Nanobody variants against a Pseudomonas DUF1652 protein

A histidine stands on a helix of the target, a DUF1652 domain-containing protein from Pseudomonas, offering a ring that can both pack and hydrogen-bond. Leucine, methionine and valine follow along the helix, with loops nearby.

Target sequence: MDTMSKSELEAVLSNHLPQCAIVCSVNVDSTLSIEVTSPDKHQFTIANVDRRQYCGEAGTSRLVHEILKEMVMSRQSSNLT

Starting nanobody: EVKLVESGGGLVQPGGSLRLSCAASGFTSSIIIMGWYRQTPGKQRDLVADILNAESISYGDSVKGRFTISRDNTKNTVYLQMNSLKPEDTAVYYCAALDFDDTFYLYWGQGTQVTVSS

Predicted starting complex, target first:
Amino acid sequence: MDTMSKSELEAVLSNHLPQCAIVCSVNVDSTLSIEVTSPDKHQFTIANVDRRQYCGEAGTSRLVHEILKEMVMSRQSSNLT
Amino acid sequence: EVKLVESGGGLVQPGGSLRLSCAASGFTSSIIIMGWYRQTPGKQRDLVADILNAESISYGDSVKGRFTISRDNTKNTVYLQMNSLKPEDTAVYYCAALDFDDTFYLYWGQGTQVTVSS
């Protein structure tokens, strides 16, 4: 039932995505903003992350999945006119 | 040489089924995520389904309950079972894989056409 701290979440995400820089910020409403910088310097932010929805190993895997999905979608958009 | 090869597309009547396969070869590291995207002319590619592992799968809203993605890690192959097909499912379907190497590259297949028409 314990929600990970910002720093714990950064560490877990960095383990899953060692080629990326991961920085989490706590918003005023207690949600997180997750800033991801890939090795090619592409950067994006996943806003308003509710840590309660991403608890445990399964929750962490879902969050990693959302990050990777956004990375694919972001790169596709940059390649289209 | 890294390749993604799609197969299984074709012409099918509404209500029919197709199974797409995507075989990945030439990767030197673990593939992080694989998925299927579809595109109609003049539009961006839309997510159809992706899979990180057996417990982490996403679907596009318009295909939930009709399509099922699965992955065979021993063969580096991802499958898309498409049931209850509708004319609006007509598109080119692309396989994508994000590689977990030093370059962190996103790879695309050449695409396979799916046409749903009476």

None of these binders has been made or tested, so every structure and binding effect is a prediction. Numbering runs sequentially along each chain, without an antibody scheme. All mutations are in the binder, whose binding loops are CDR1, CDR2 and CDR3. Each variant is compared with the working design, the best one so far.

1. Problem: Is binding to the target preserved in the D50N, I51L variant? Solution: No, it is predicted to be reduced. In CDR2, D50 hydrogen-bonds to target H65 and rests against it, while I51 only grazes it. Losing the negative charge may weaken that pairing, but the variant has no reliable model and the two mutations cannot be separated. Neither is kept.

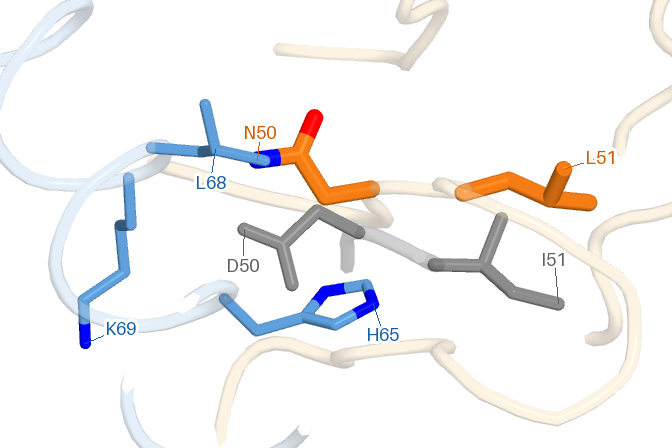
D50N and I51L, old side chains in gray and new in orange, with target H65, L68 and K69 in blue. These views use one predicted model apiece and draw its polar contacts as dashes; the discussion ignores those that don't recur across predictions.

2. Problem: Is the effect of I32F on affinity positive, negative, or null? Solution: Positive, by prediction. Neither side chain at this CDR1 position makes lasting contact with the target, and binder F100 loses a backbone hydrogen bond to target Q19, so the contacts do not explain the gain. I32F joins the working design.

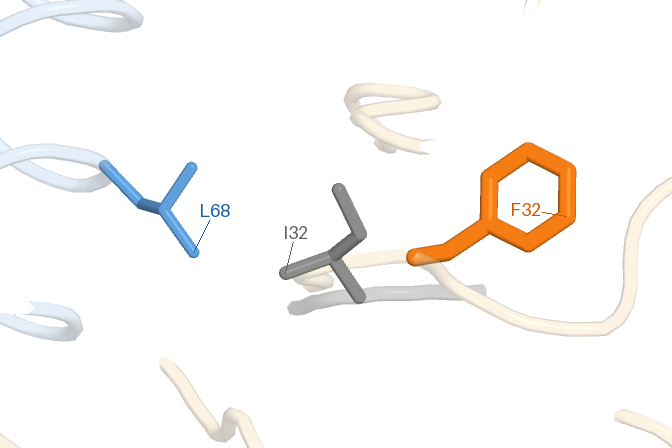
I32F with target L68.

3. Problem: Would F104P hurt how this binder sticks to the target? Solution: Yes, it is predicted to hurt. In CDR3, F104 lies against target Q19, C20, P39 and M71, and its backbone hydrogen-bonds to target R75. Proline is smaller and restricts the backbone, which may be costly in this particular sequence, though no dependable pose shows how. The variant is set aside.

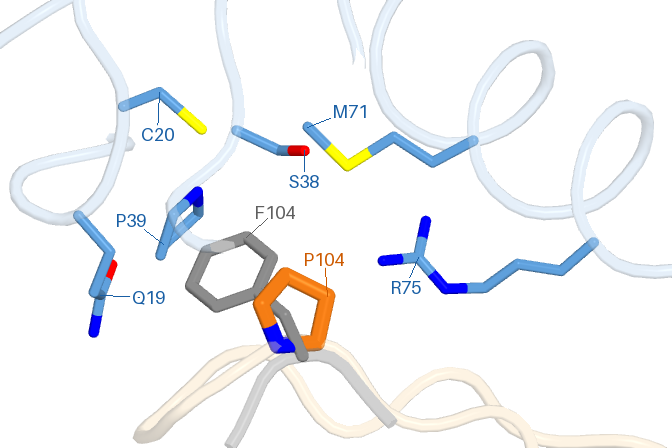
F104P with target Q19, C20, P39, M71 and R75.

4. Problem: Is binding preserved in the I57V, L98D variant? Solution: No, predicted binding falls sharply. I57 in CDR2 only brushes target H65, whereas L98 in CDR3 sits on target M71 and V72. A charge on that nonpolar patch is the likelier culprit, but the mutations come together and the new pose is uncertain. Both are dropped.

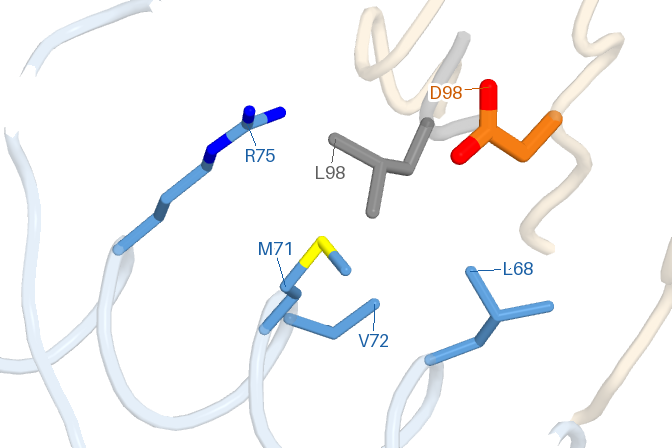
L98D with target L68, M71, V72 and R75.

5. Problem: Is the effect of L98I on affinity positive, negative, or null? Solution: Negative, as computed. Isoleucine is just as nonpolar but branches closer to the backbone, so it may fit target M71 and V72 less well. Without a trustworthy pose, this preference for shape is an inference. L98 stays.

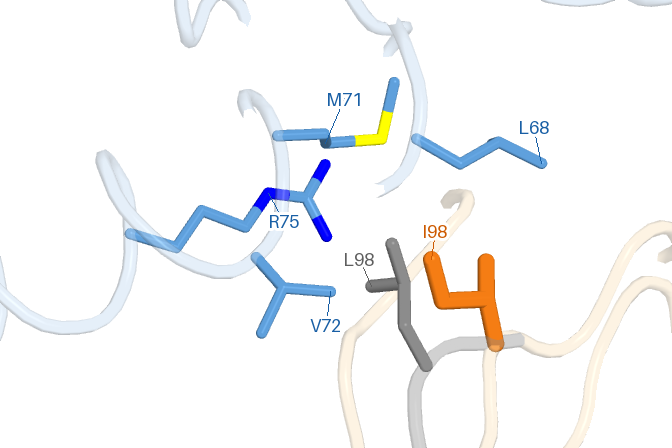
L98I with target L68, M71, V72 and R75.

6. Problem: Would D50Y with S56L hurt binding? Solution: Yes, the pair is predicted to hurt badly. Both original CDR2 residues touch target H65 and hydrogen-bond to it. Bulkier, less polar replacements may disrupt that arrangement, although the variant cannot be placed with confidence. The working design is unchanged.

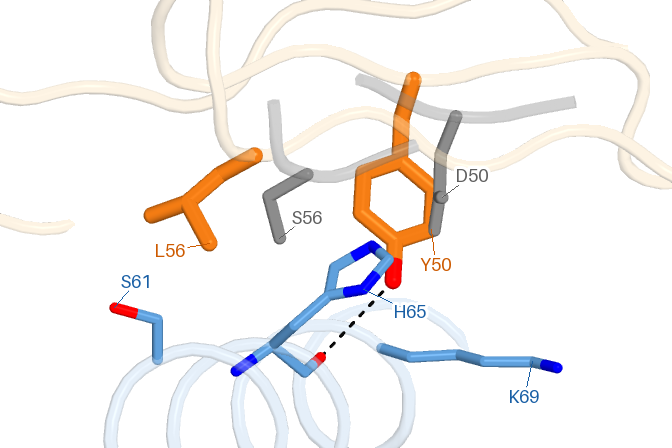
D50Y and S56L with target S61, H65 and K69.

7. Problem: Is binding preserved in the I31R, I33L variant? Solution: Preserved and improved, in the prediction. In CDR1, I31 has no stable contact, whereas the long, polar R31 hydrogen-bonds to the backbone of target H16. L33 meets target L68 as I33 does, and binder L98 now reaches it too. Either mutation could be responsible, and both are carried forward.

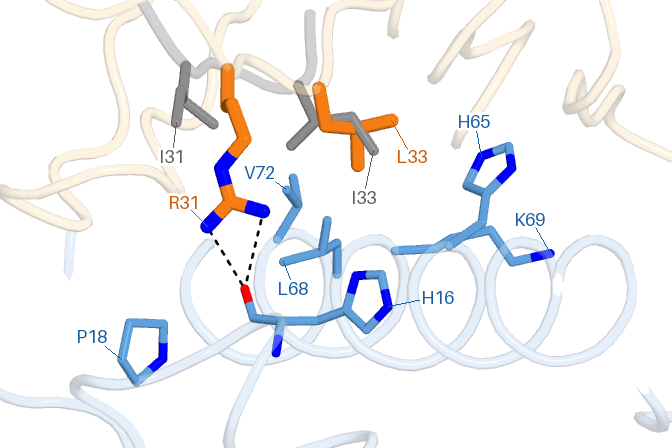
I31R and I33L with target H16, P18, H65 and L68.

8. Problem: Is the effect of S56Y on affinity positive, negative, or null? Solution: Roughly null, as modelled. Tyrosine gives up serine's hydrogen bonds to target H65 and spreads across target S61, R62 and H65. The broader packing may offset the lost bonds. The mutation is not adopted.

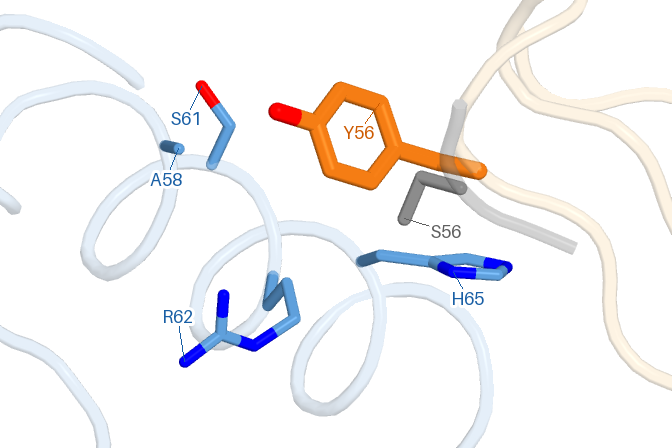
S56Y with target S61, R62 and H65.

9. Problem: Would L52H with L98W hurt the binder's grip? Solution: Yes, a large loss is predicted. L52 in CDR2 leans on target H65, and L98 fits against target L68, M71 and V72. Tryptophan may be too large or histidine too polar, and there is no reliable structure to decide between them. Both leucines stay.

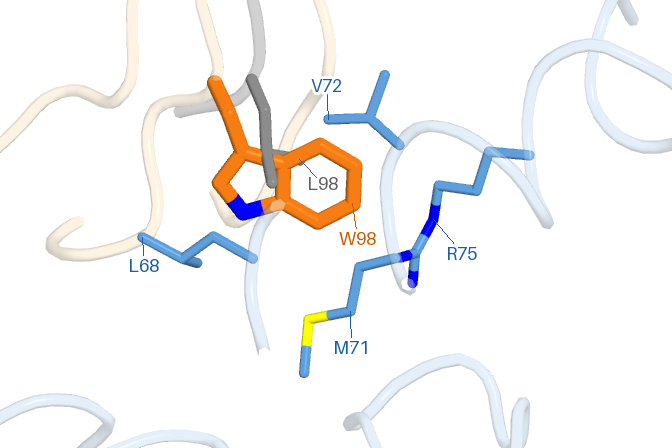
L98W with target L68, M71, V72 and R75.

10. Problem: Is binding preserved in the S58G variant? Solution: Yes, it is predicted to be essentially preserved. S58 in CDR2 only skims target H65 and K69, and glycine still skims H65. The serine side chain seems to add little in this setting, but removing it gains nothing, so it remains.

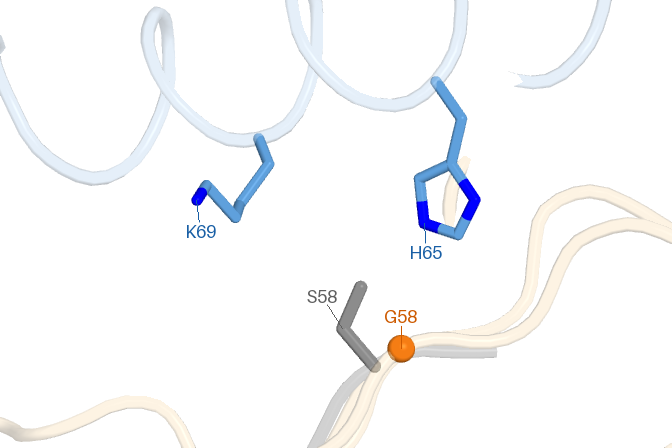
S58G with target H65 and K69.

11. Problem: Is the effect of D50E on affinity positive, negative, or null? Solution: The predicted effect is negative. Glutamate keeps the charge and touches target H65 and K69, but loses aspartate's hydrogen bond to H65. Its extra carbon probably moves the carboxylate out of position, suggesting that charge alone is not enough. D50 stays.

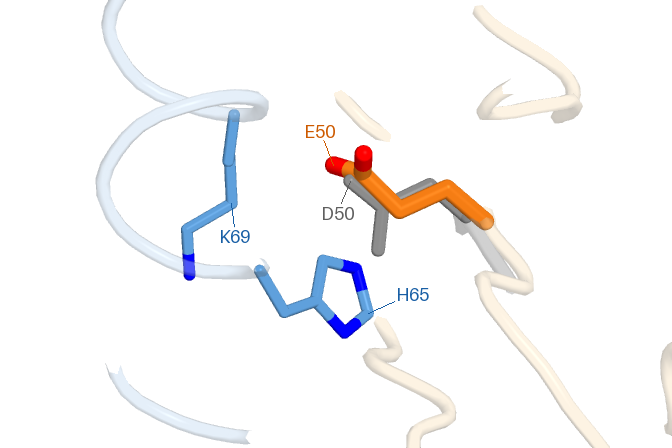
D50E with target H65 and K69.

12. Problem: Would D50Q with L106F hurt binding? Solution: Yes, they are expected to hurt a great deal. Glutamine is neutral and longer than the aspartate that bonds to target H65. In CDR3, phenylalanine adds bulk where L106 meets target V72 and R75. Either could interfere, and the pose is unresolved. Neither is kept.

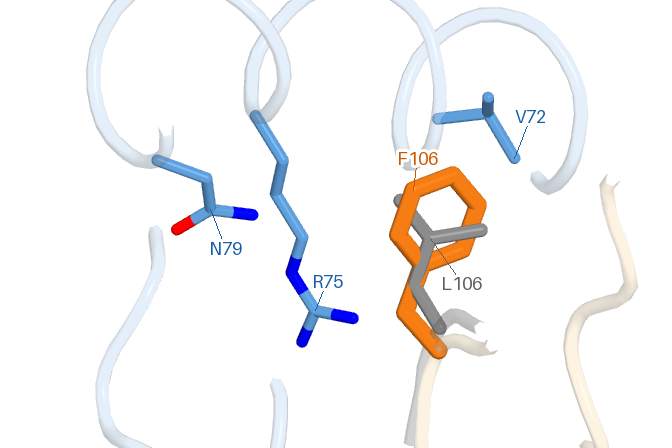
L106F with target V72, R75 and N79.

13. Problem: Is binding preserved in the R31Y, D50Y variant? Solution: No, it is predicted to be greatly reduced. Tyrosines replace the binder's hydrogen-bonding partners for target H16 and H65, and no convincing pose emerges. Both variants carrying D50Y fare very poorly, which casts suspicion on it without isolating it. The working design stands.

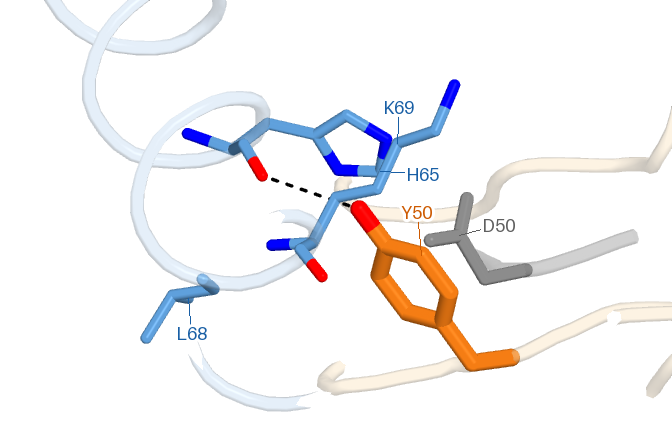
D50Y with target H65, L68 and K69.

14. Problem: Is the effect of S56N with F104P positive, negative, or null? Solution: Strongly positive for predicted affinity. N56 trades serine's hydrogen bonds to target H65 for one to target S61, and rests on target R62 and H65. P104 keeps only target C20 and M71 from phenylalanine's wider contacts, losing the bond to R75. Binder D102, T103 and L52 gain contact with target Q19, P39 and L68, respectively, while binder L47 leaves target K69. Proline may reshape CDR3 so that its neighbors share the work. Since F104P alone is unfavorable in variant 3, the gain may depend on N56 or on the CDR1 mutations adopted since. Both mutations enter the working design.

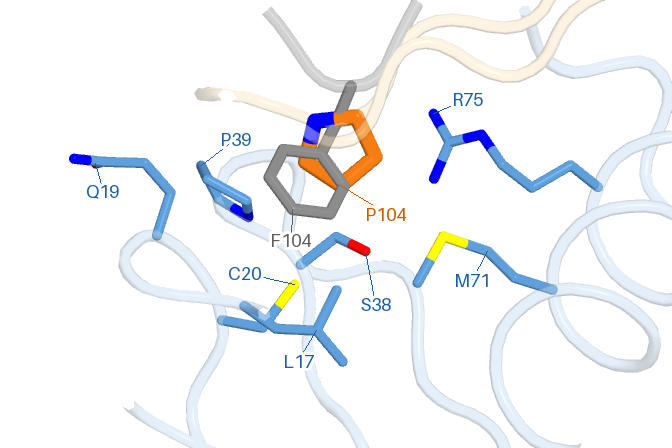
F104P with target L17, Q19, C20, P39, M71 and R75.

15. Problem: Would S58R with P104F hurt binding? Solution: Yes, severely, according to the prediction. S58 now hydrogen-bonds to target K69; arginine instead bonds to target H65 and forms a salt bridge with target E66. F104 regains broad packing and its bond to target R75, but binder D102 lets go of target Q19 and binder R45 stops packing against target Q76. These losses may outweigh the attractive new contacts, though neither mutation can be blamed alone. Both are dropped.

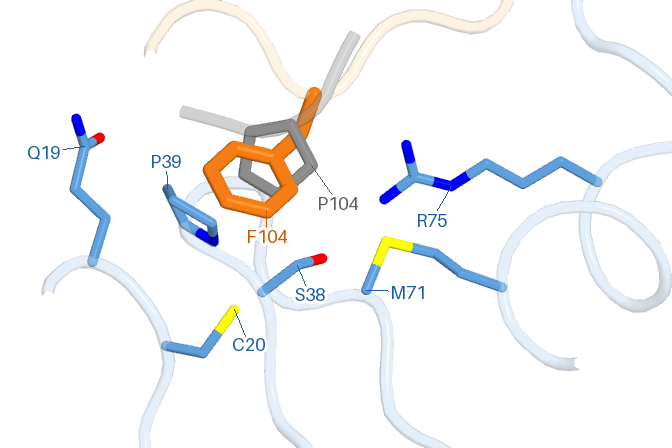
P104F with target Q19, C20, S38, P39, M71 and R75.

16. Problem: Is binding preserved in the L98N variant? Solution: No, computed binding is much weaker. Asparagine hydrogen-bonds to the backbone of target L68 and still touches V72, but loses leucine's packing on L68 and M71. Binder D102 and T103 also lose target Q19 and P39, although binder Q44 and Y105 gain contacts. A hydrogen bond seems a poor exchange for covering this nonpolar patch. L98 stays.

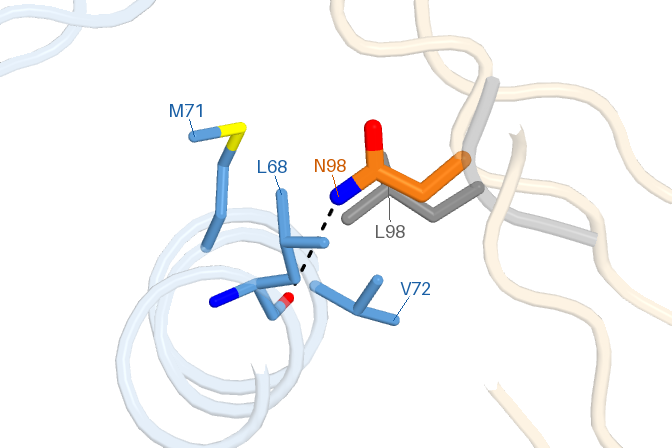
L98N with target L68, M71, V72 and R75.

The best design overall is variant 14, which carries I31R, I32F, I33L, S56N and F104P. It is predicted to bind far better than the start, and its interface is modelled with confidence.

Final sequence: EVKLVESGGGLVQPGGSLRLSCAASGFTSSRFLMGWYRQTPGKQRDLVADILNAENISYGDSVKGRFTISRDNTKNTVYLQMNSLKPEDTAVYYCAALDFDDTPYLYWGQGTQVTVSS

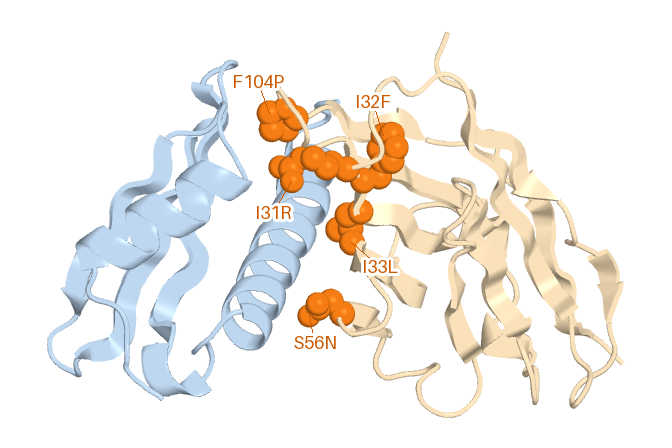
The final complex, with the target in pale blue, the binder in pale orange and side chains that differ from the start as orange spheres.

What does this target want from a binder? The predictions most clearly favor leucine at binder position 98, covering target L68, M71 and V72, and aspartate at 50, hydrogen-bonded to target H65. Even their close relatives, isoleucine and glutamate, fall short. Binder L33, Y37, L52, F100 and L106 add nonpolar packing along the same helix.

Around that core, the predictions favor phenylalanine at 32, for unclear reasons, and two pairs. One is R31, reaching the backbone of target H16, with L33. The other is N56, bonding to target S61, with a compact P104 whose neighbors meet target Q19 and P39. Each pair is best carried over intact. The predictions argue against polar, charged or oversized side chains at 98, longer or neutral ones at 50, and judging a mutation only by the contacts it adds.